A minibinder for the bacterial N-acetyltransferase GCN5

The target is a bacterial GCN5 N-acetyltransferase, possibly a single domain of it, and the starting design is a helical minibinder of 66 residues.

Target sequence: MYSIEIKAITEIDQQQIDEIMALSAQIPEFDSGYQKQEFERRLTGNACLLLLAFVEGELAGFKLGYALDEQCFYSWLGGVLPDYRSLGLARSMLEAQERWATQAGYKQIQVKTRNQFRSMLNMLISHQYQVVDFRAEPGHIADNRLYLEKSMY

Starting design: SKNLTPEEKQRNVDTLFRRLDDAALKHARTIARLKKEGGTEAEYQRAKADTLAELIQIVEDYLEAQ

Predicted complex (target, then binder):
Amino acid sequence: MYSIEIKAITEIDQQQIDEIMALSAQIPEFDSGYQKQEFERRLTGNACLLLLAFVEGELAGFKLGYALDEQCFYSWLGGVLPDYRSLGLARSMLEAQERWATQAGYKQIQVKTRNQFRSMLNMLISHQYQVVDFRAEPGHIADNRLYLEKSMY
Amino acid sequence: SKNLTPEEKQRNVDTLFRRLDDAALKHARTIARLKKEGGTEAEYQRAKADTLAELIQIVEDYLEAQ
Repeated sequence: MYSIEIKAITEIDQQQIDEIMALSAQIPEFDSGYQKQEFERRLTGNACLLLLAFVEGELAGFKLGYALDEQCFYSWLGGVLPDYRSLGLARSMLEAQERWATQAGYKQIQVKTRNQFRSMLNMLISHQYQVVDFRAEPGHIADNRLYLEKSMY
Repeated sequence: SKNLTPEEKQRNVDTLFRRLDDAALKHARTIARLKKEGGTEAEYQRAKADTLAELIQIVEDYLEAQ
């Protein structure tokens, strides 16, 4: 039995951004690292939720989102370190994000994913997210983007 | 509700992603043909709408099989 803890943070500082960037560097699905400027651009002025997953006290994953407006919460980034996969962490963070967004009064969660990220897509579909759009990447169908939404009310 | 074995559940997942890949490839081939033939904006919009409807149906079929 593993001790699993999900922490929720709504006031995100530079130390937490540095920690997310370090985690992202260890996640193979993140082809290129986001720069600190991109985090600042997206998070400044918006309500945010950062979820951190710990396994036996070790930081094992994160999920980060921010408000697009008063109605819509955007699930921007997330991942689980390879050594900690198959423990249900991604599911636990998704469900925690959904509970938080409902309690905070958001009516919808939006998410984008790439066609090649099968585990993420299957998890979203299984949690009743609906495909509402796509963007083709000619010659690179693995990079086609799927846009999904879930109503929270 | 269905009483699926782990193997049956995995086959449904495999079918889901095969069909999503096939739809993406079919869309890419349609776009390539339209570019070669000088397709109109209406034809591009129709191709997108057809693919989106197919993606939605693929997901619905998967959920119904589970």

All structures and changes in binding described here are computed, and none has been measured.

The binder lays two helices against the target. From helix 1, L16 touches the target's I125, F17 rests on its R118, L121 and N122, and D21 pairs with its N115 and R118. Further along, A24 and L25 meet target I141, while H27 meets target F134. From helix 2, K48, T51, L52 and L55 gather around the target strand bearing F134, and V59, Y62 and L63 cover target I125.

Each candidate makes one swap in the binder and is compared with the reference, meaning the best design so far. The starting design is the first reference.

1. F17L changes the helix 1 phenylalanine that lies against target R118, L121 and N122. The candidate is predicted to bind far worse, and the reference stays. No reliable pose emerges, so the new contacts cannot be read. Leucine is hydrophobic too, but it probably cannot cover this stretch of target helix as a broad, flat ring does.

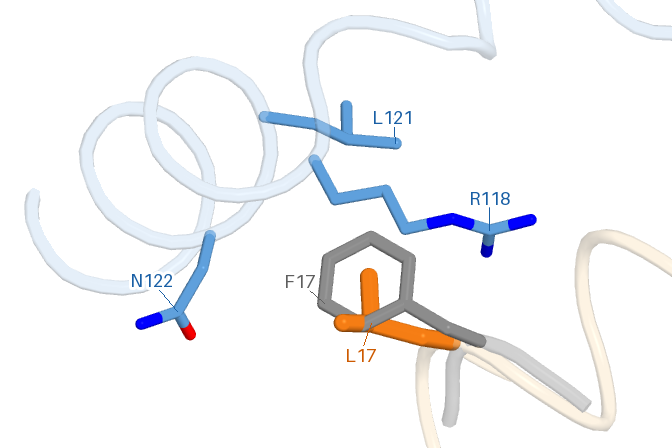
F17L, with the old side chain in gray, the new one in orange, and target residues R118, L121 and N122 in blue. In every panel, a dashed line is a polar contact in that particular model; some don't hold up in repeat predictions, and the text doesn't count them.

2. H27M replaces a helix 1 histidine that touches target F134. Computed binding goes down. Methionine still reaches F134, but the binder's K48 loses its hydrogen bond to that residue's backbone. A flexible chain in place of the ring may let the neighboring contacts shift, so keeping the local contact is no guarantee of keeping the fit.

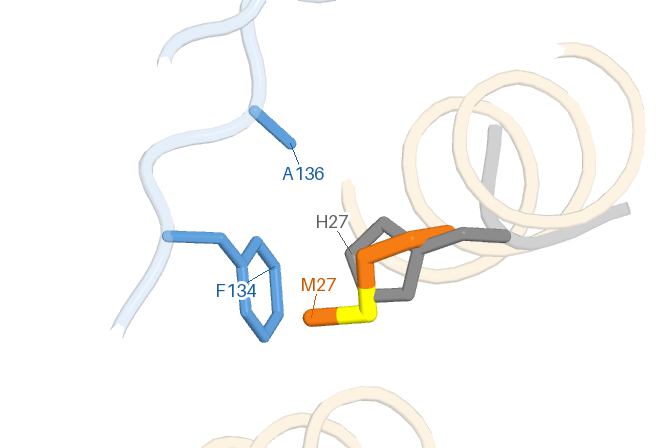
H27M beside target F134 and A136.

3. F17R puts arginine in place of the ring that spans target R118, L121 and N122. It is far inferior by the score. Arginine touches only R118. Binder V13 and L20 pick up contacts, but binder D21 and Y62 lose their hydrogen bonds, and L25 leaves target I141. A positive charge beside the target's own arginine plausibly unsettles the interface.

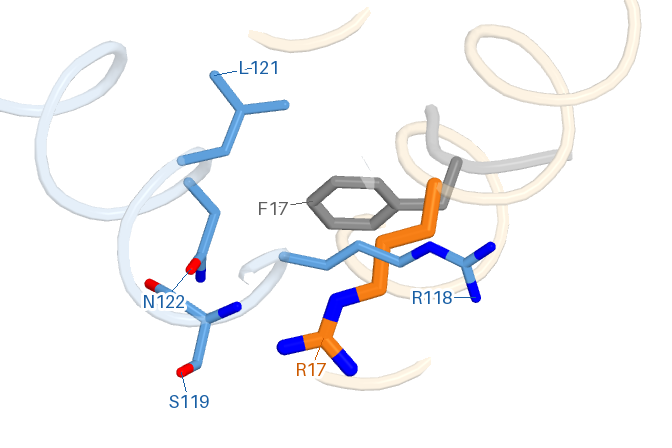
F17R with target R118, S119, L121 and N122.

4. L52I alters the helix 2 leucine that sits across target V132, D133 and F134. Computed binding drops sharply, and the binder can no longer be placed with confidence. The two side chains are the same size, which points to shape: isoleucine branches closer to the backbone and may fit poorly between the helix and the target strand.

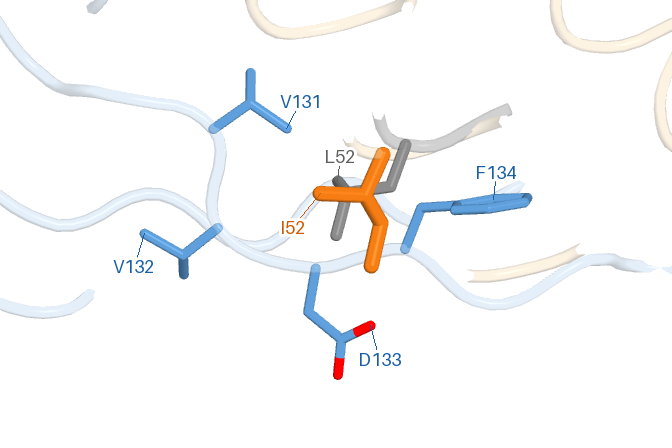
L52I against target V131, V132, D133 and F134.

5. D21V exchanges the helix 1 aspartate that forms a hydrogen bond with target N115 and a salt bridge with target R118. This candidate is predicted to bind worse. Valine makes no lasting contact. Binder D14 takes up a salt bridge to R118, but A24 leaves target I141 and K48 loses its bond to the target backbone. The substitute bridge apparently cannot replace a carboxylate that serves two polar partners.

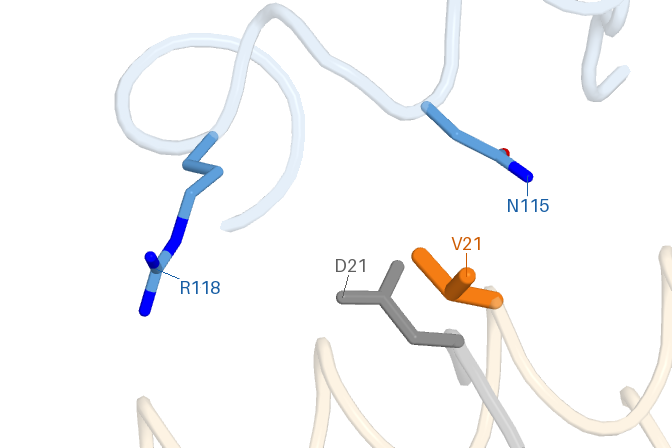
D21V near target N115 and R118.

6. L25R swaps the helix 1 leucine that leans on target I141. Computed binding goes up, and this candidate becomes the reference. Arginine also leans on I141 and forms no new bond, so the contacts do not explain the gain. One possibility is that its long stem preserves the packing while its charged tip suits a partly exposed site.

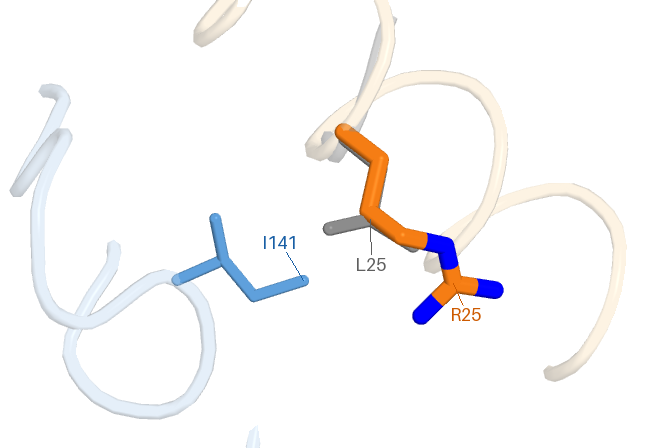
L25R next to target I141.

7. K48E reverses the charge of the helix 2 lysine that forms a salt bridge with target D133, touches target F134 and hydrogen-bonds to its backbone. The result is far inferior by the score, with no dependable model of the complex. Glutamate would probably be repelled by D133, and it cannot donate a hydrogen bond as lysine does.

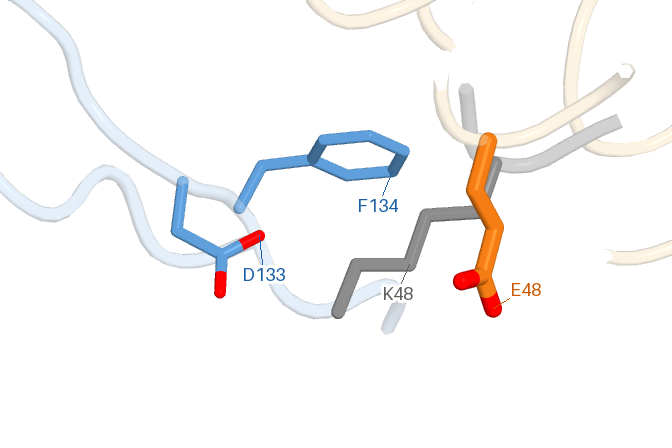
K48E with target D133 and F134.

8. F17S places a small polar residue where the ring meets target R118, L121 and N122. Computed binding falls steeply. Serine touches R118 and makes a backbone hydrogen bond with it, but reaches neither L121 nor N122. Binder L55 gains target V131, while Y62 loses its bond to N122. The new hydrogen bond seems a poor return for the surface left uncovered.

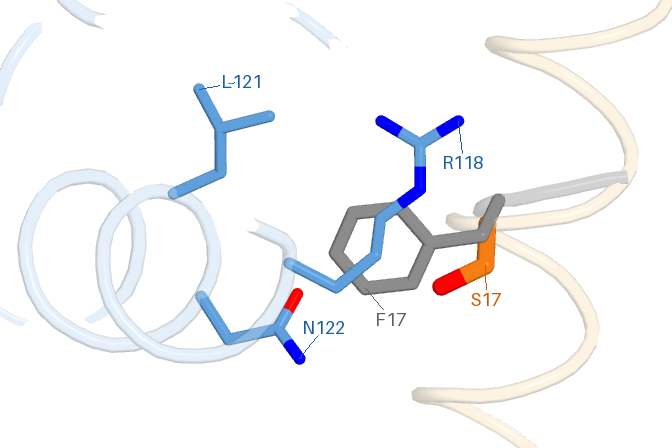
F17S beside target R118, L121 and N122.

9. F17L, now on the reference carrying R25, replaces the ring lying on target R118, L121 and N122. It is predicted to bind far worse and again yields no trustworthy pose. The same result in both backgrounds suggests that this site needs more than a nonpolar side chain.

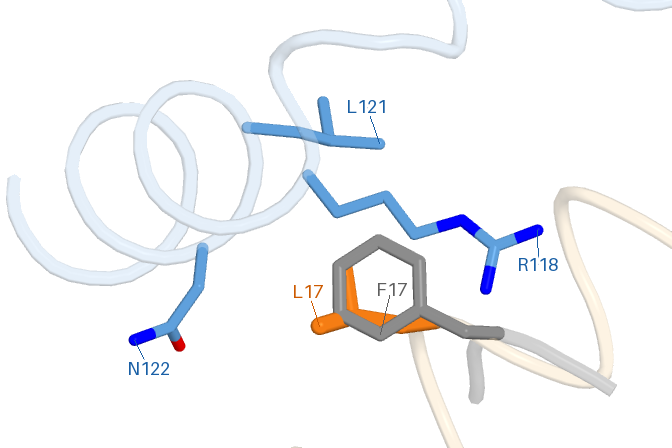
F17L among target R118, L121 and N122.

10. T51Y enlarges the helix 2 threonine that touches target F134. Computed binding goes down by a wide margin, and the binder's position becomes uncertain. Binder H27, K48, L52 and L55 already surround F134, so a likely explanation is that a tyrosine ring has too little room here.

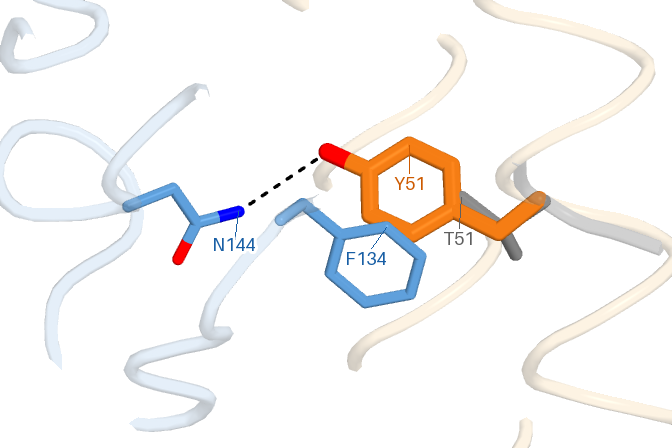
T51Y near target F134 and N144.

11. F17R is tested alongside R25, substituting for the phenylalanine that contacts target R118, L121 and N122. By the score it is greatly inferior, and this time no convincing arrangement of the two proteins appears. Losing the ring and bringing like charges together remain the probable causes.

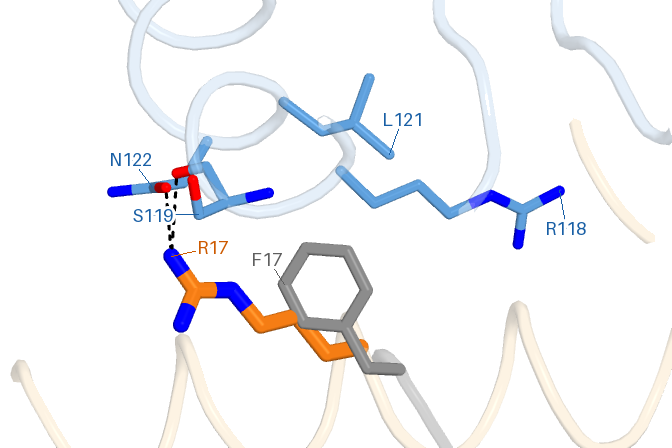
F17R next to target R118, S119, L121 and N122.

12. A28L extends a helix 1 alanine that only grazes target I141. Computed binding is essentially unchanged, so the reference keeps alanine. Leucine reaches target A136, E137 and P138, but binder D21 loses its hydrogen bond to target N115, and A24 slips off I141. Contacts gained at the edge appear to be offset by those lost nearer the center.

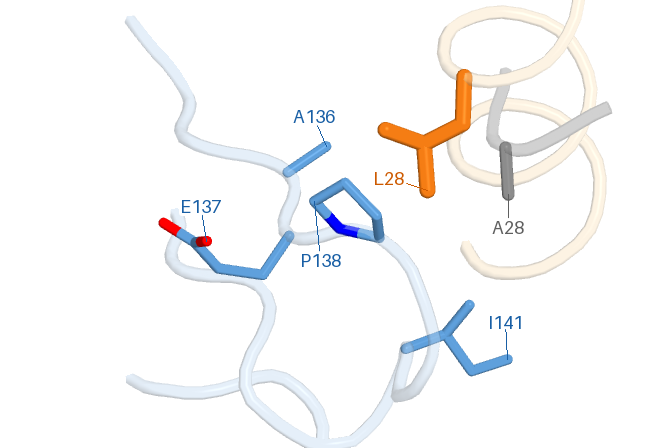
A28L with target A136, E137, P138 and I141.

13. F17I brings a branched aliphatic side chain to the ring's place on target R118, L121 and N122. The candidate is predicted to bind much worse. Isoleucine touches only R118, whose salt bridge passes from binder D21 to D14, and binder A24 loses target I141. Leucine, arginine, serine and isoleucine all fall far short here, which suggests that the ring's size and flatness matter.

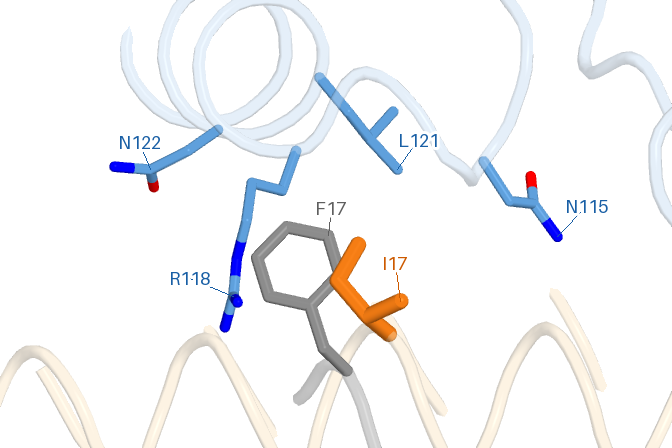
F17I beside target N115, R118, L121 and N122.

14. K48H changes the helix 2 lysine that pairs with the charge of target D133 and holds target F134 through packing and a backbone hydrogen bond. It is superior by the score, and the reference now carries R25 and H48. Histidine hydrogen-bonds to D133 and rests on F134, without the salt bridge or backbone bond. Taken with K48E, this suggests that a donor for D133 matters more than a full positive charge, and a compact ring may also sit better against F134.

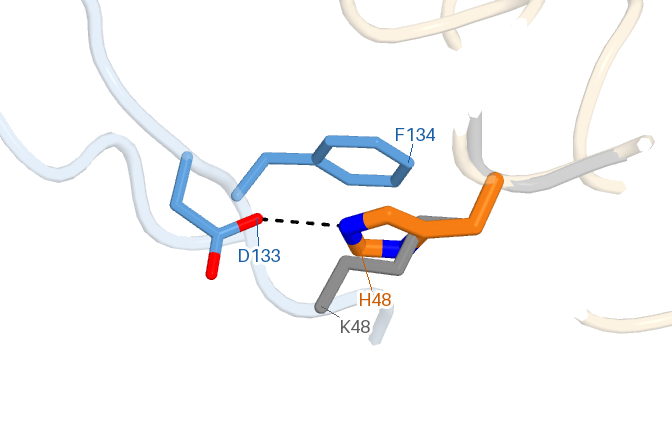
K48H against target D133 and F134.

15. A24F puts an aromatic ring on helix 1, where alanine touches only target I141. The candidate is predicted to bind better, so F24 joins R25 and H48 in the reference. Phenylalanine keeps I141 and adds target N115, F134, N144 and L146, while binder D21 now touches I141 too. The ring probably fills a hollow that alanine leaves open, and it costs no existing contact.

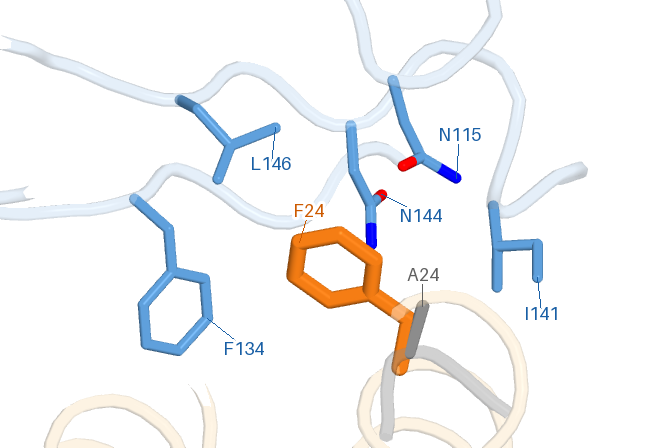
A24F among target N115, F134, I141, N144 and L146.

16. H27V shortens the helix 1 side chain that borders target F134. Computed binding holds about level, and histidine stays. Valine still touches F134. Binder F24 gains target A136, and binder A28 and I31 gain target P138, but D21, F24 and R25 all lose target I141. The helix seems to trade one patch for another of similar worth.

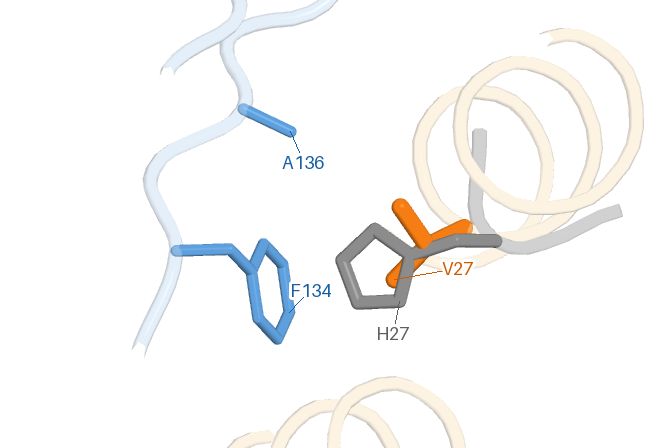
H27V near target F134 and A136.

17. V13N gives an amide to a helix 1 position whose valine just brushes target N122. The candidate is comparable to the reference by the score and is not carried forward. Asparagine forms a hydrogen bond with N122. Such a bond at the rim may bring little, because both partners give up bonds to water to make it.

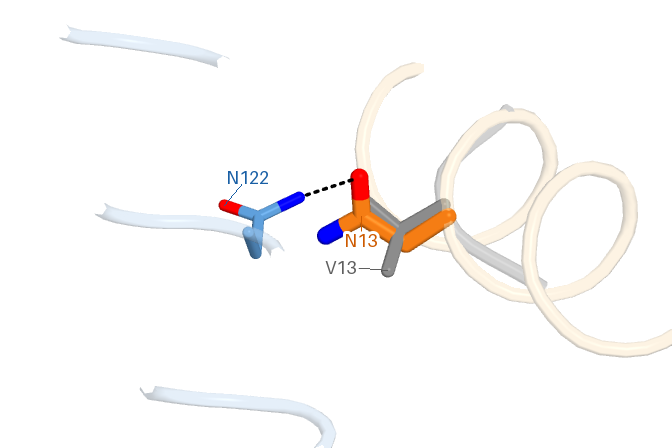
V13N next to target N122.

18. L55F makes an aromatic residue of the helix 2 leucine that contacts target F134. It is predicted to bind about equally well, and leucine remains. The ring touches target F134 and L146, while binder D21, F24 and R25 come away from target I141. Added bulk on helix 2 may nudge helix 1 enough to cancel the gain.

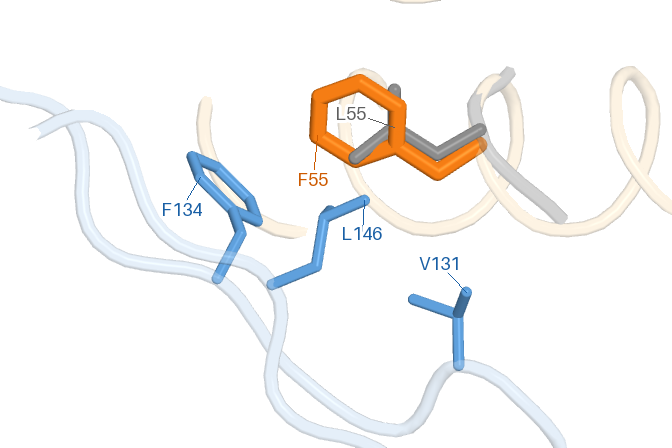
L55F with target V131, F134 and L146.

19. L20K introduces a charge on helix 1, where leucine makes only glancing contact with target N115 and L121. Computed binding hardly moves, and the reference stands. Lysine hydrogen-bonds to N115 and lies along L121, but binder D21 loses its salt bridge to target R118. One polar interaction appears to be exchanged for another.

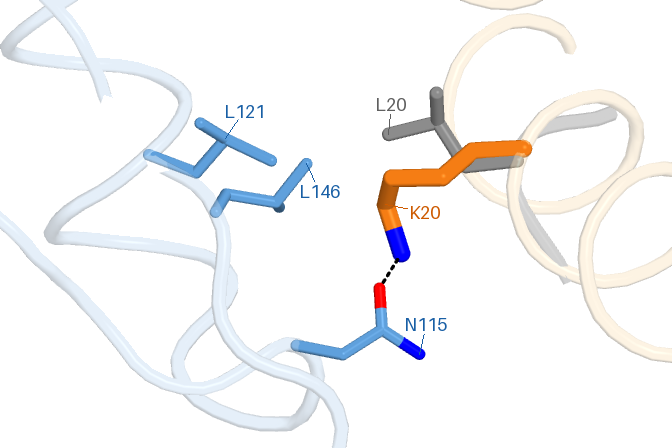
L20K beside target N115, L121 and L146.

The best design of the series is candidate 15, which combines A24F, L25R and K48H. It is predicted to bind far better than the starting design, and its interface is modelled with confidence.

Final design: SKNLTPEEKQRNVDTLFRRLDDAFRKHARTIARLKKEGGTEAEYQRAHADTLAELIQIVEDYLEAQ

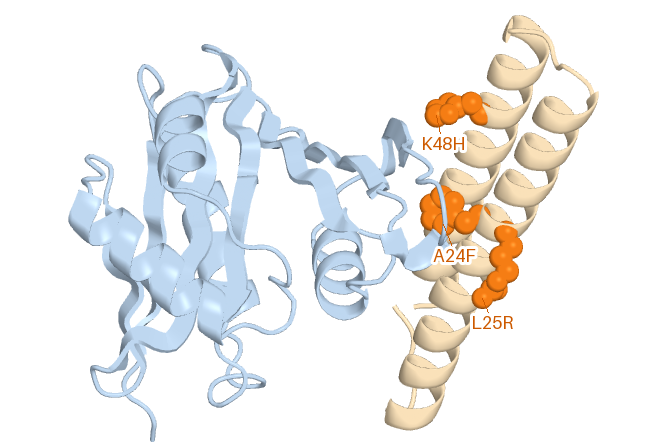
The whole final complex, with the target in pale blue, the binder in pale orange, and the side chains changed by A24F, L25R and K48H as orange spheres.

On binder helix 1, the predictions favor two aromatic anchors. F17 covers the target helix at R118, L121 and N122, and F24 reaches the target's N115, F134, I141, N144 and L146. Between them, aspartate at binder position 21 serves target N115 and R118. Arginine is preferred to leucine at position 25, and position 27 accepts histidine or valine, whereas methionine fares worse in the starting design.

On helix 2, the predictions favor a close fit around target D133 and F134: histidine at binder position 48, a small side chain such as threonine at 51, leucine at 52, and leucine or phenylalanine at 55. Binder L16, V59, Y62 and L63 enclose target I125 in the model, though no swap tests them.

The predictions argue against replacing F17, removing the carboxylate at 21, placing a negative charge opposite target D133, putting a large ring at 51 or moving the branch point at 52. Extra contacts from binder positions 13, 20, 28 and 55 bring no clear computed gain, and most displace others. Added bulk is favored where it reaches unused target surface and leaves the existing contacts in place.